The target was the minor capsid protein.

Target sequence: MIDKRLLTDNVSVTKVQKKNDFGDLTYSEPISVESVRFDREVTVSGVDNSKTKTKAGTLFVYPSISRVDVDDTWLEAVVNDGSRDYIIKSIQPNFLNGKLFSYEIGVI

Starting nanobody sequence: EVQLVESGGGLVQPGRSLTLSCAASGFTFRNTVFGWYRQAPGKQRELVAAIVDRYTNYADSVKGRFTISRDNAKNSIYLQMNSLRPEDTALYYCAAELPRTGDEYWGQGTQVTVSS

The predicted pose of the binder on its target:
């Protein structure tokens, strides 16, 4: 059982929908996602970092604790932690004996 | 009004193939974890394979031989079983888990027997 005391972050997730008639992206209403763990990485990048993808953090979501459904519609969604915006680039479910345990979500 | 109905079990010779199907109704496929489990006589029920969205998870004993898949248009989950061995003999269950709530649903199972 996950120690819920480690789930101290709250974020909002705003999904990208589609471009409007003017080519601008449209966004869903933000989803409040409470009781998560959001590890922000402090990375000192090299001088020539233009070809290297830099991960800004990992968001850990336990769907039964946050009472939220996570799926591929979260790809490219905006995560806001109250201070800044991050973009979801990967979603990795974690299984234990076929049961979904958590999602590890990579952001930039 | 959720239902899981397995089909496709039977008697097959070692080395042959068999496809199990599970008709799943009343589920939102995107957010539901579907799985195949099996139980041989005298043994505990064990995971065979699970799928959520595009992601899959397999027991080590079946990797490279079995493939789980789904067809959202037909509300169906499949288990393709290749290179069957006598130790694959078991009652195979289709199961669904709702990650948001932790609720689990189980079919009644379909028997697979691998024997000469």
């Amino acid at each position: 059982m996950i120690d819920k005391r480690l789930l101290t972050d709250n974020v909002s997730v705003t999904k990208v929908q589609k471009k409007n008639d003017f080519g601008d992206l449209t966004y869903s209403e933000p989803i409040s996602v409470e009781s998560v763990r959001f590890d922000r990485e402090v990375t000192v990048s090299g001088v020539d970092n233009s070809k290297t993808k830099t991960k800004a953090g990992t968001l850990f979501v336990y769907p039964s604790i946050s009472r939220v459904d996570v799926d591929d519609t979260w790809l490219e969604a905006v995560v806001n932690d109250g201070s800044r915006d991050y973009i979801i680039k990967s979603i990795q479910p974690n299984f234990l004996n076929g049961k979904l345990f958590s999602y590890e979500i990579g952001v930039i | 009004e959720v239902q899981l109905v397995e089909s496709g079990g039977g008697l097959v010779q070692p080395g042959r193939s068999l496809t199990l199907s599970c008709a799943a109704s009343g589920f939102t496929f995107r957010n539901t974890v579907f799985g195949w489990y099996r139980q041989a006589p005298g043994k505990q029920r064990e995971l065979v394979a699970a799928i959520v969205d595009r992601y899959t998870n397999y027991a080590d004993s079946v990797k490279g031989r079995f493939t789980i898949s789904r067809d959202n248009a037909k509300n169906s989950i499949y288990l393709q079983m290749n290179s069957l061995r006598p130790e694959d003999t078991a009652l195979y269950y289709c199961a669904a888990e709702l990650p948001r709530t932790g609720d689990e649903y189980w079919g009644q199972g379909t028997q697979v027997t691998v024997s000469s």

Nothing here was measured at the bench; every structure and outcome is a computational prediction.

## Mutant 1: V33→L + P99→W

Set against the starting design, V33→L + P99→W was predicted to bind far more weakly. The binder's V33 (CDR1) and P99 (CDR3) had both rested on target L100, with the proline also touching target P63 and making a backbone hydrogen bond to target S64. The mutant could not be placed reliably. Crowding is plausible, but either mutation could have caused it.

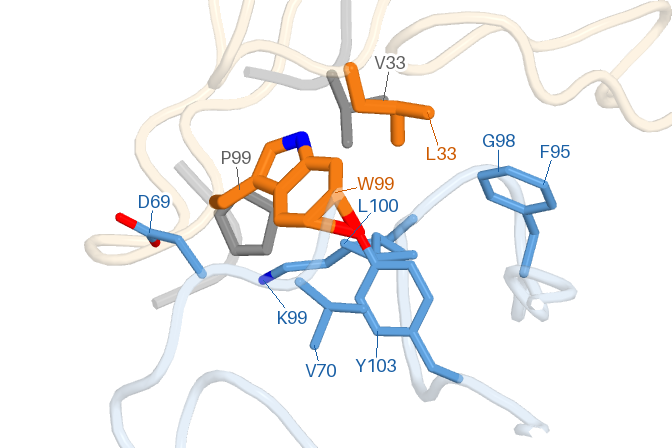
V33→L + P99→W near target F95, L100 and Y103, with old side chains gray, new ones orange and target residues blue. Each close-up shows one of several predicted models, with close polar atoms joined by dashes; a bond that most other predictions lack is treated as absent in the text.

## Mutant 2: Y55→R

The prediction placed Y55→R below the running best. In CDR2, the tyrosine had lain against target P93 and hydrogen-bonded to the backbone of target I91. No dependable pose emerged with arginine, perhaps because a flexible, charged chain suits that nonpolar surface less well than a ring.

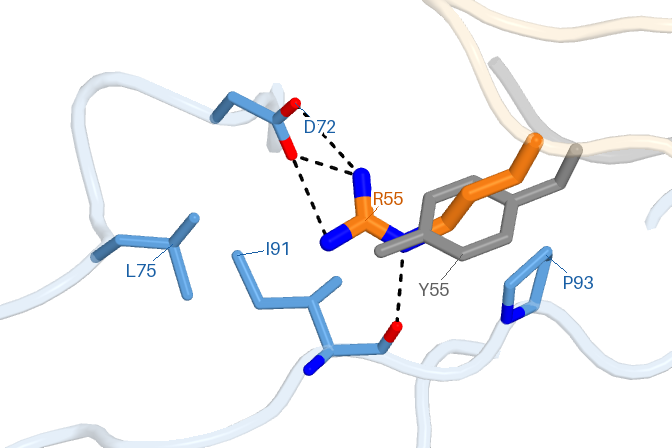
Y55→R beside target D72, I91 and P93.

## Mutant 3: R54→A

Swapped into the running best, R54→A impaired predicted binding. Alanine removed a CDR2 salt bridge to target D72 and made no lasting contact of its own. Binder R30 picked up a bridge to the same aspartate, apparently without making up the loss.

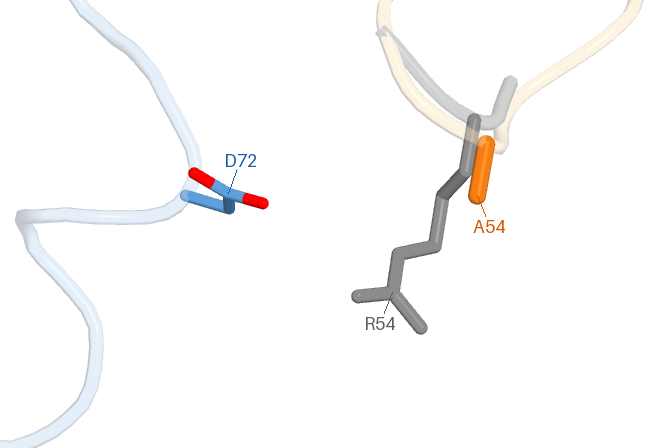
R54→A beside target D72.

## Mutant 4: N31→Y + G102→N

The N31→Y + G102→N mutant was a stronger predicted binder and became the running best. In CDR1, Y31 still lay against target D69 but lacked the asparagine's hydrogen bond to target D71. In CDR3, where glycine had only grazed target K99, N102 hydrogen-bonded to target S64.

Elsewhere, binder Y55 reached target Q92, while binder Y37 lost its hydrogen bond to the backbone of target N97. The broader ring, the new polar contact or both may have helped.

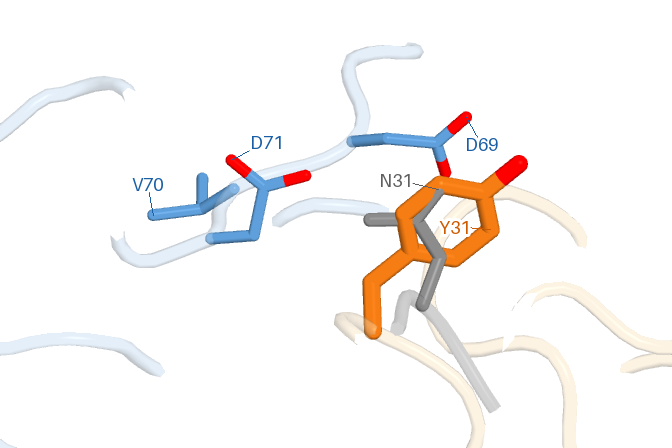
N31→Y beside target D69, V70 and D71.

## Mutant 5: R100→V

Modelling put R100→V far below the running best. This CDR3 arginine had stretched along target R67, V68 and D69, despite the like charge on the first of these. The mutant gave no trustworthy pose, so its contacts could not explain the drop.

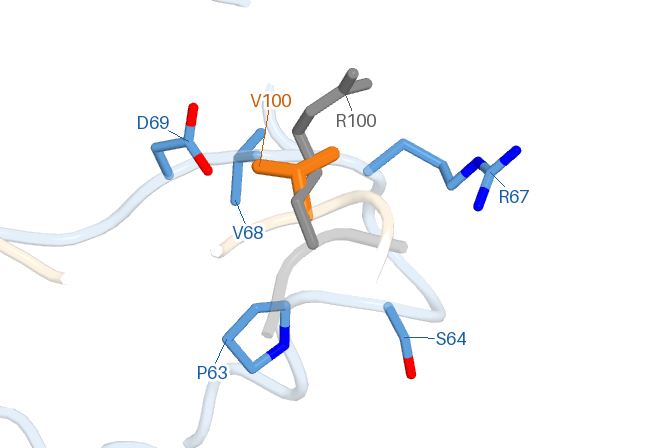
R100→V laid onto the earlier design's pose, near target R67, V68 and D69.

## Mutant 6: P99→D + E104→D

Introducing P99→D + E104→D severely impaired predicted binding and left the pose uncertain. In CDR3, P99 had sat against target P63 and L100, and E104 had formed a salt bridge with target K99. The first aspartate may have put charge on a nonpolar patch, and the second may have been too short for the bridge. Their effects were not separated.

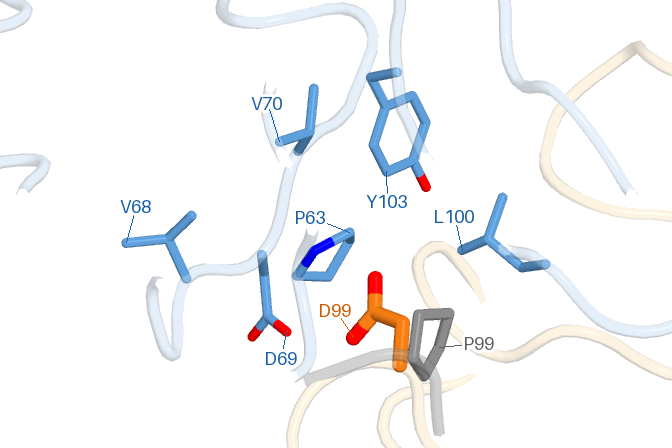
P99→D among target P63, D69, L100 and Y103.

## Mutant 7: E97→F

The E97→F mutant was predicted to bind more strongly than the running best and was carried forward. The CDR3 glutamate had only skimmed target G98, K99 and L100, whereas phenylalanine settled against that lysine. Lysine has a long hydrocarbon stem, which probably offered the ring a useful surface.

Binder Y37 also regained its bond to target N97. Meanwhile, binder V33 and V52 lost their packing on target L100, and V52 also left target P93.

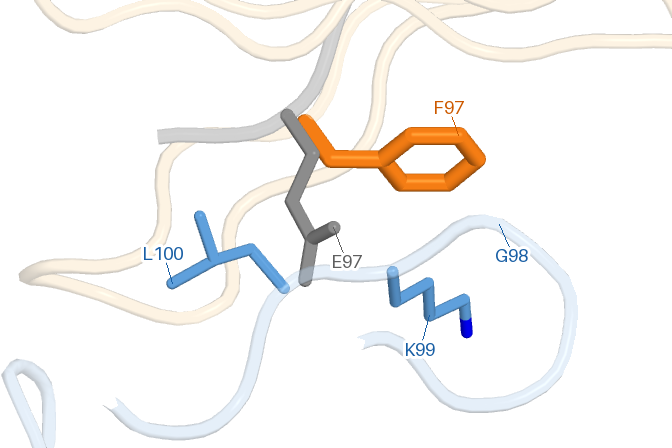
E97→F beside target G98, K99 and L100.

## Mutant 8: A50→H + R100→Y

The calculation ranked A50→H + R100→Y far below the running best, with no reliable placement. The small A50 in CDR2 had sat against target G98, while binder R100 had followed target R67 to D69 and hydrogen-bonded to the backbone there. Histidine may have been too large for so close an approach, though the tyrosine could also have contributed.

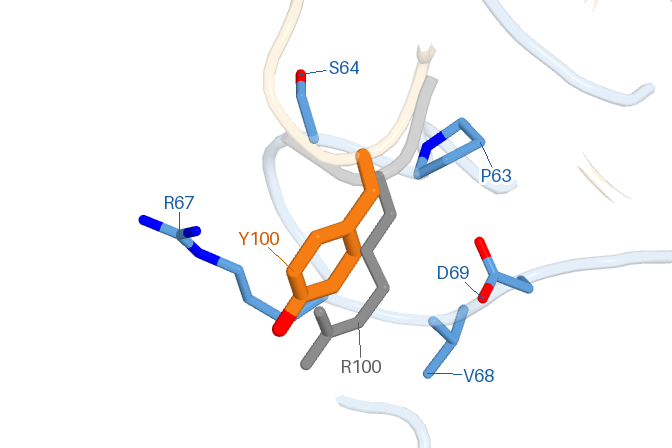
R100→Y near target R67, V68 and D69.

## Mutant 9: V33→Y

On its own, V33→Y sharply reduced predicted binding. The valine had only brushed target F95, G98 and L100, yet tyrosine yielded no convincing pose. Together with mutant 1, this suggested that light contact at position 33 did not mean room for a larger side chain.

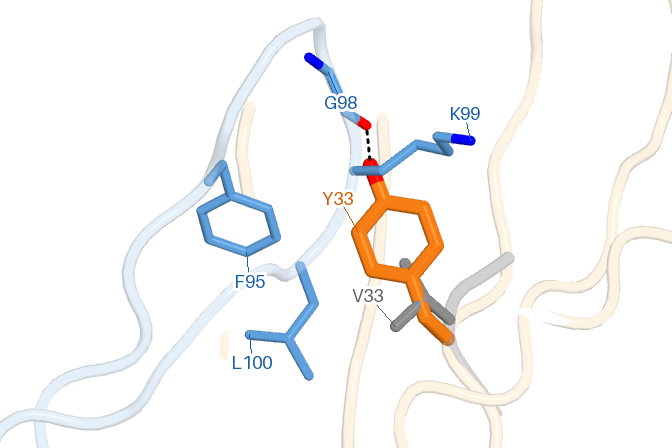
V33→Y near target F95, G98 and L100.

## Mutant 10: R100→V

Set against a running best that now carried F97, R100→V was a roughly equivalent predicted binder and was not kept. Valine still touched target R67 and D69 and bonded to the former through its own backbone. Contact with target V68 disappeared, as did binder Y55's bond to target I91.

The same mutation had been very costly in mutant 5. Perhaps F97 steadied the interface enough to make the arginine dispensable.

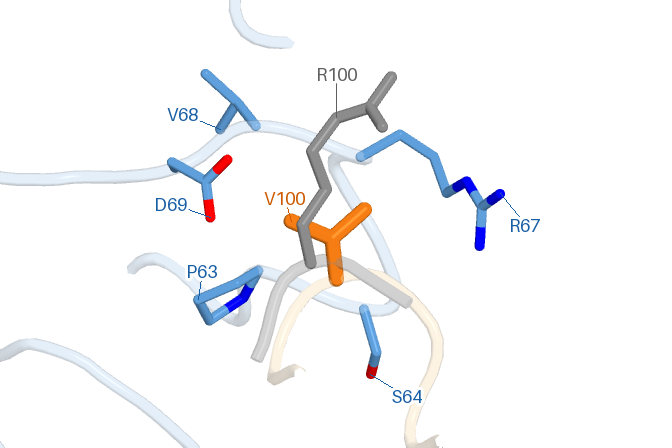
R100→V beside target R67, V68 and D69.

## Mutant 11: D53→Y + Y55→Q

In the prediction, D53→Y + Y55→Q fell below the running best. In CDR2, Y53 replaced a like-charge approach to target D72 with packing, but neighbouring R54 lost its salt bridge to that residue. Binder Q55 stayed on target P93 without bonding to target I91. These losses may have outweighed the relief of repulsion and the renewed packing by binder V33 and V52.

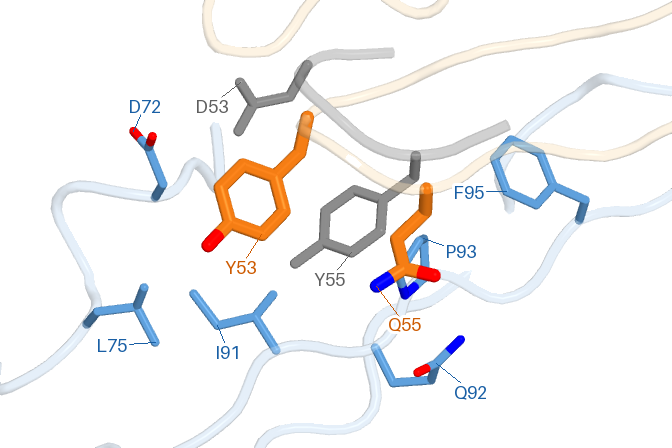
D53→Y + Y55→Q near target D72, I91 and P93.

## Mutant 12: F97→V

Placed in the running best, F97→V weakened modelled binding. Valine kept no steady contact where the ring had met target K99, and binder Y37 again lost its bond to target N97. Being hydrophobic was apparently not enough here without the ring's reach.

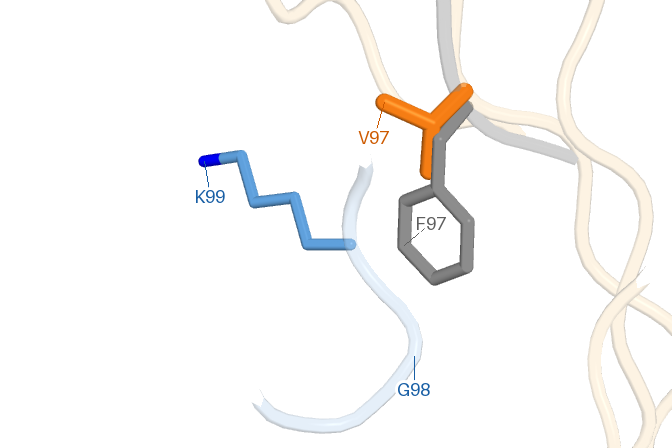
F97→V beside target G98 and K99.

## Mutant 13: Y31→N + F97→E

The Y31→N + F97→E mutant, which restored two starting residues, was a weaker predicted binder than the running best. Binder Y31 had by now been touching target D69 and D71 and hydrogen-bonding to the latter; asparagine kept all but the packing on target D71. Binder E97 still met target K99, adding a salt bridge to it and a hydrogen bond to the backbone of target L100. Polar groups pay a price for leaving water, which may be why the extra bonds did not match the two rings.

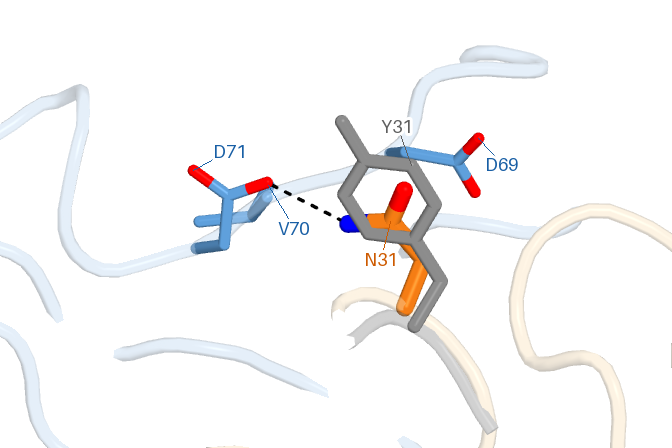
Y31→N beside target D69, V70 and D71.

## Mutant 14: R100→K

Modelling placed R100→K about level with the running best, which stayed unchanged. Lysine lay along target R67, V68 and D69 as arginine had, but without the hydrogen bond to the target backbone. That bond therefore seemed to contribute little.

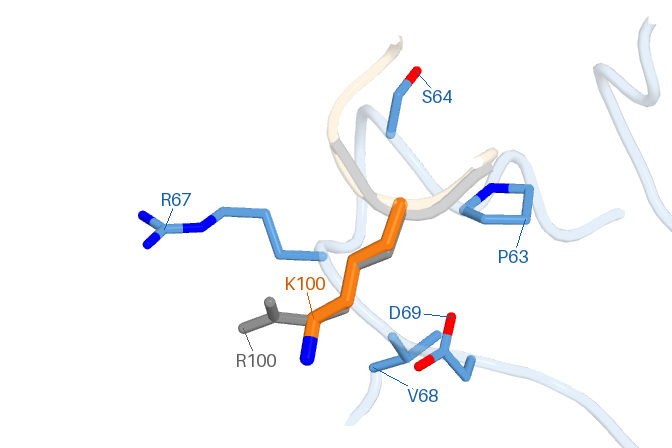
R100→K beside target R67, V68 and D69.

## Mutant 15: A50→Y + N57→I

Adding A50→Y + N57→I greatly impaired predicted binding, and no credible pose remained. In CDR2, A50 had touched target G98, and N57 had touched target F95. As in mutant 8, bulk at position 50 may have prevented a close fit, but a second mutation again clouded the reading.

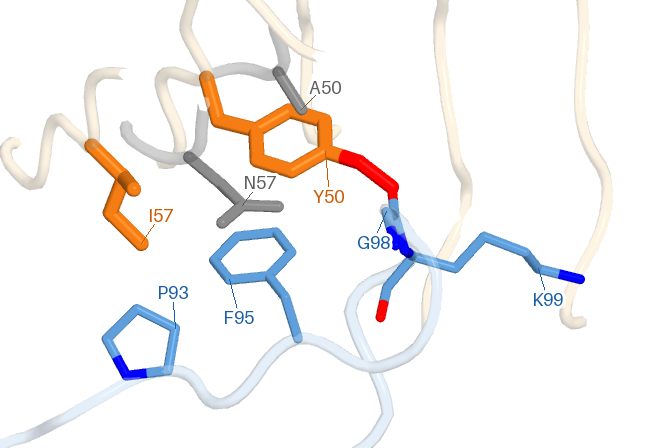
A50→Y + N57→I near target F95 and G98.

## Mutant 16: R30→K + V52→I

The R30→K + V52→I mutant was computed to be a stronger binder and became the running best. In CDR1, K30 preserved the arginine's packing and salt bridge with target D71. In CDR2, I52 kept the valine's contact with target F95 and also reached target L100. The added nonpolar contact is a plausible cause, although neither mutation was tried alone.

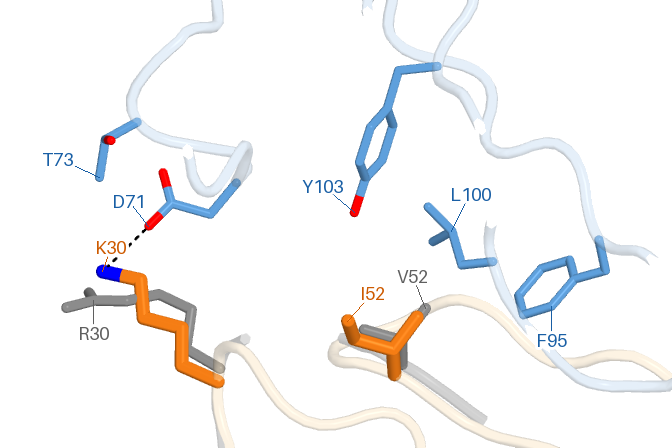
R30→K + V52→I near target D71, F95 and L100.

## Mutant 17: N57→Y

The prediction put N57→Y far below the running best. Tyrosine touched target F95 just as asparagine had, but nearby contacts changed. Binder Y37 shifted its hydrogen bond from target N97 to G98, and binder L47 and A50 came away from target N97 and G98, respectively. The larger ring may have disturbed how this target loop sat on the nanobody.

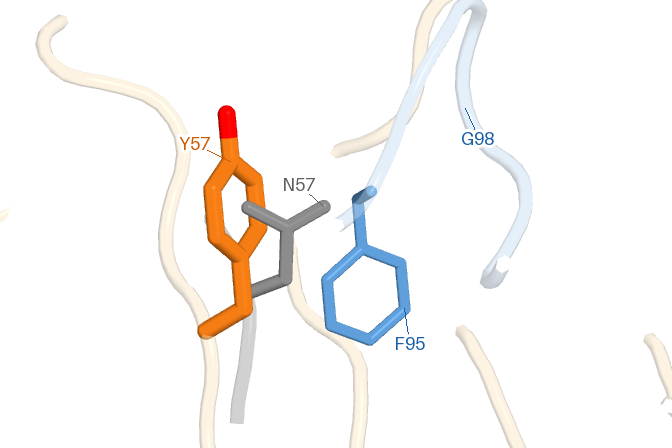
N57→Y beside target F95 and G98.

## Mutant 18: P99→Q + N102→V

Swapped into the running best, P99→Q + N102→V lowered predicted binding. Glutamine kept the proline's contacts, reached target D69 and Y103, and hydrogen-bonded to the backbone of target V70. Valine lost the asparagine's bond to target S64, and binder E104 no longer packed against target K99. Those losses, or the loss of proline's rigidity, may have outweighed the added contacts.

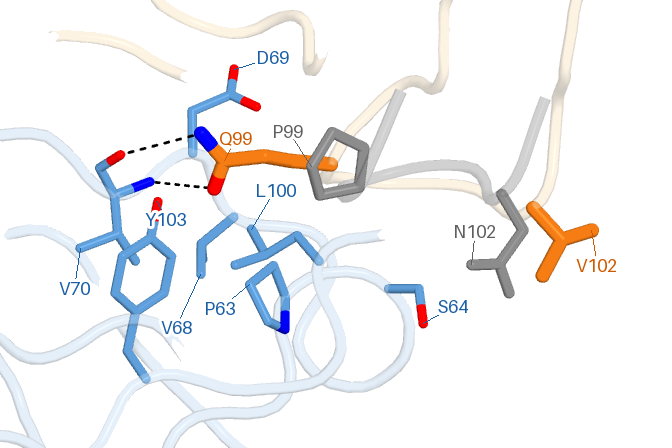
P99→Q + N102→V near target P63, S64, V70 and Y103.

## The overall best design

The best design was mutant 16, carrying R30→K + N31→Y + V52→I + E97→F + G102→N. It was predicted to bind far better than the start, with moderate confidence in the modelled interface.

Final sequence: EVQLVESGGGLVQPGRSLTLSCAASGFTFKYTVFGWYRQAPGKQRELVAAIIDRYTNYADSVKGRFTISRDNAKNSIYLQMNSLRPEDTALYYCAAFLPRTNDEYWGQGTQVTVSS

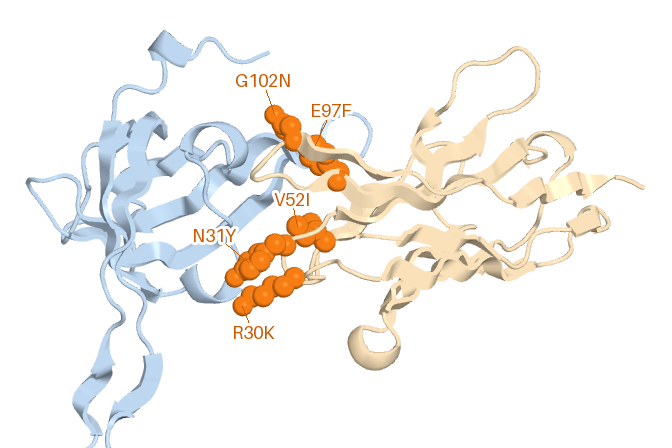
The final complex, with the target pale blue, the binder pale orange and the side chains that differ from the start as orange spheres.

## What this target wants

In CDR3, the predictions favored an aromatic ring at binder position 97 against target K99, the only gain traced to a single mutation. They also favored keeping binder P99 on target P63 and L100, binder N102 bonded to target S64, and binder E104 paired with target K99, though these were changed only in double mutants. Binder position 100 accepted arginine, lysine or valine once F97 was present.

Along the target's acidic stretch of D69, D71 and D72, the favored design presented a tyrosine at 31 and positive side chains at 30 and 54. It covered the target's nonpolar P93, F95 and L100 with tyrosine at 55 and isoleucine at 52, while framework Y37 and L47 held the target's N97–G98 loop.

The predictions disfavored bulky side chains at binder 33 and 57, and probably at 50, where valine, asparagine and alanine were retained. They also argued against removing the binder's charge at 54 or its rings at 55 and 97.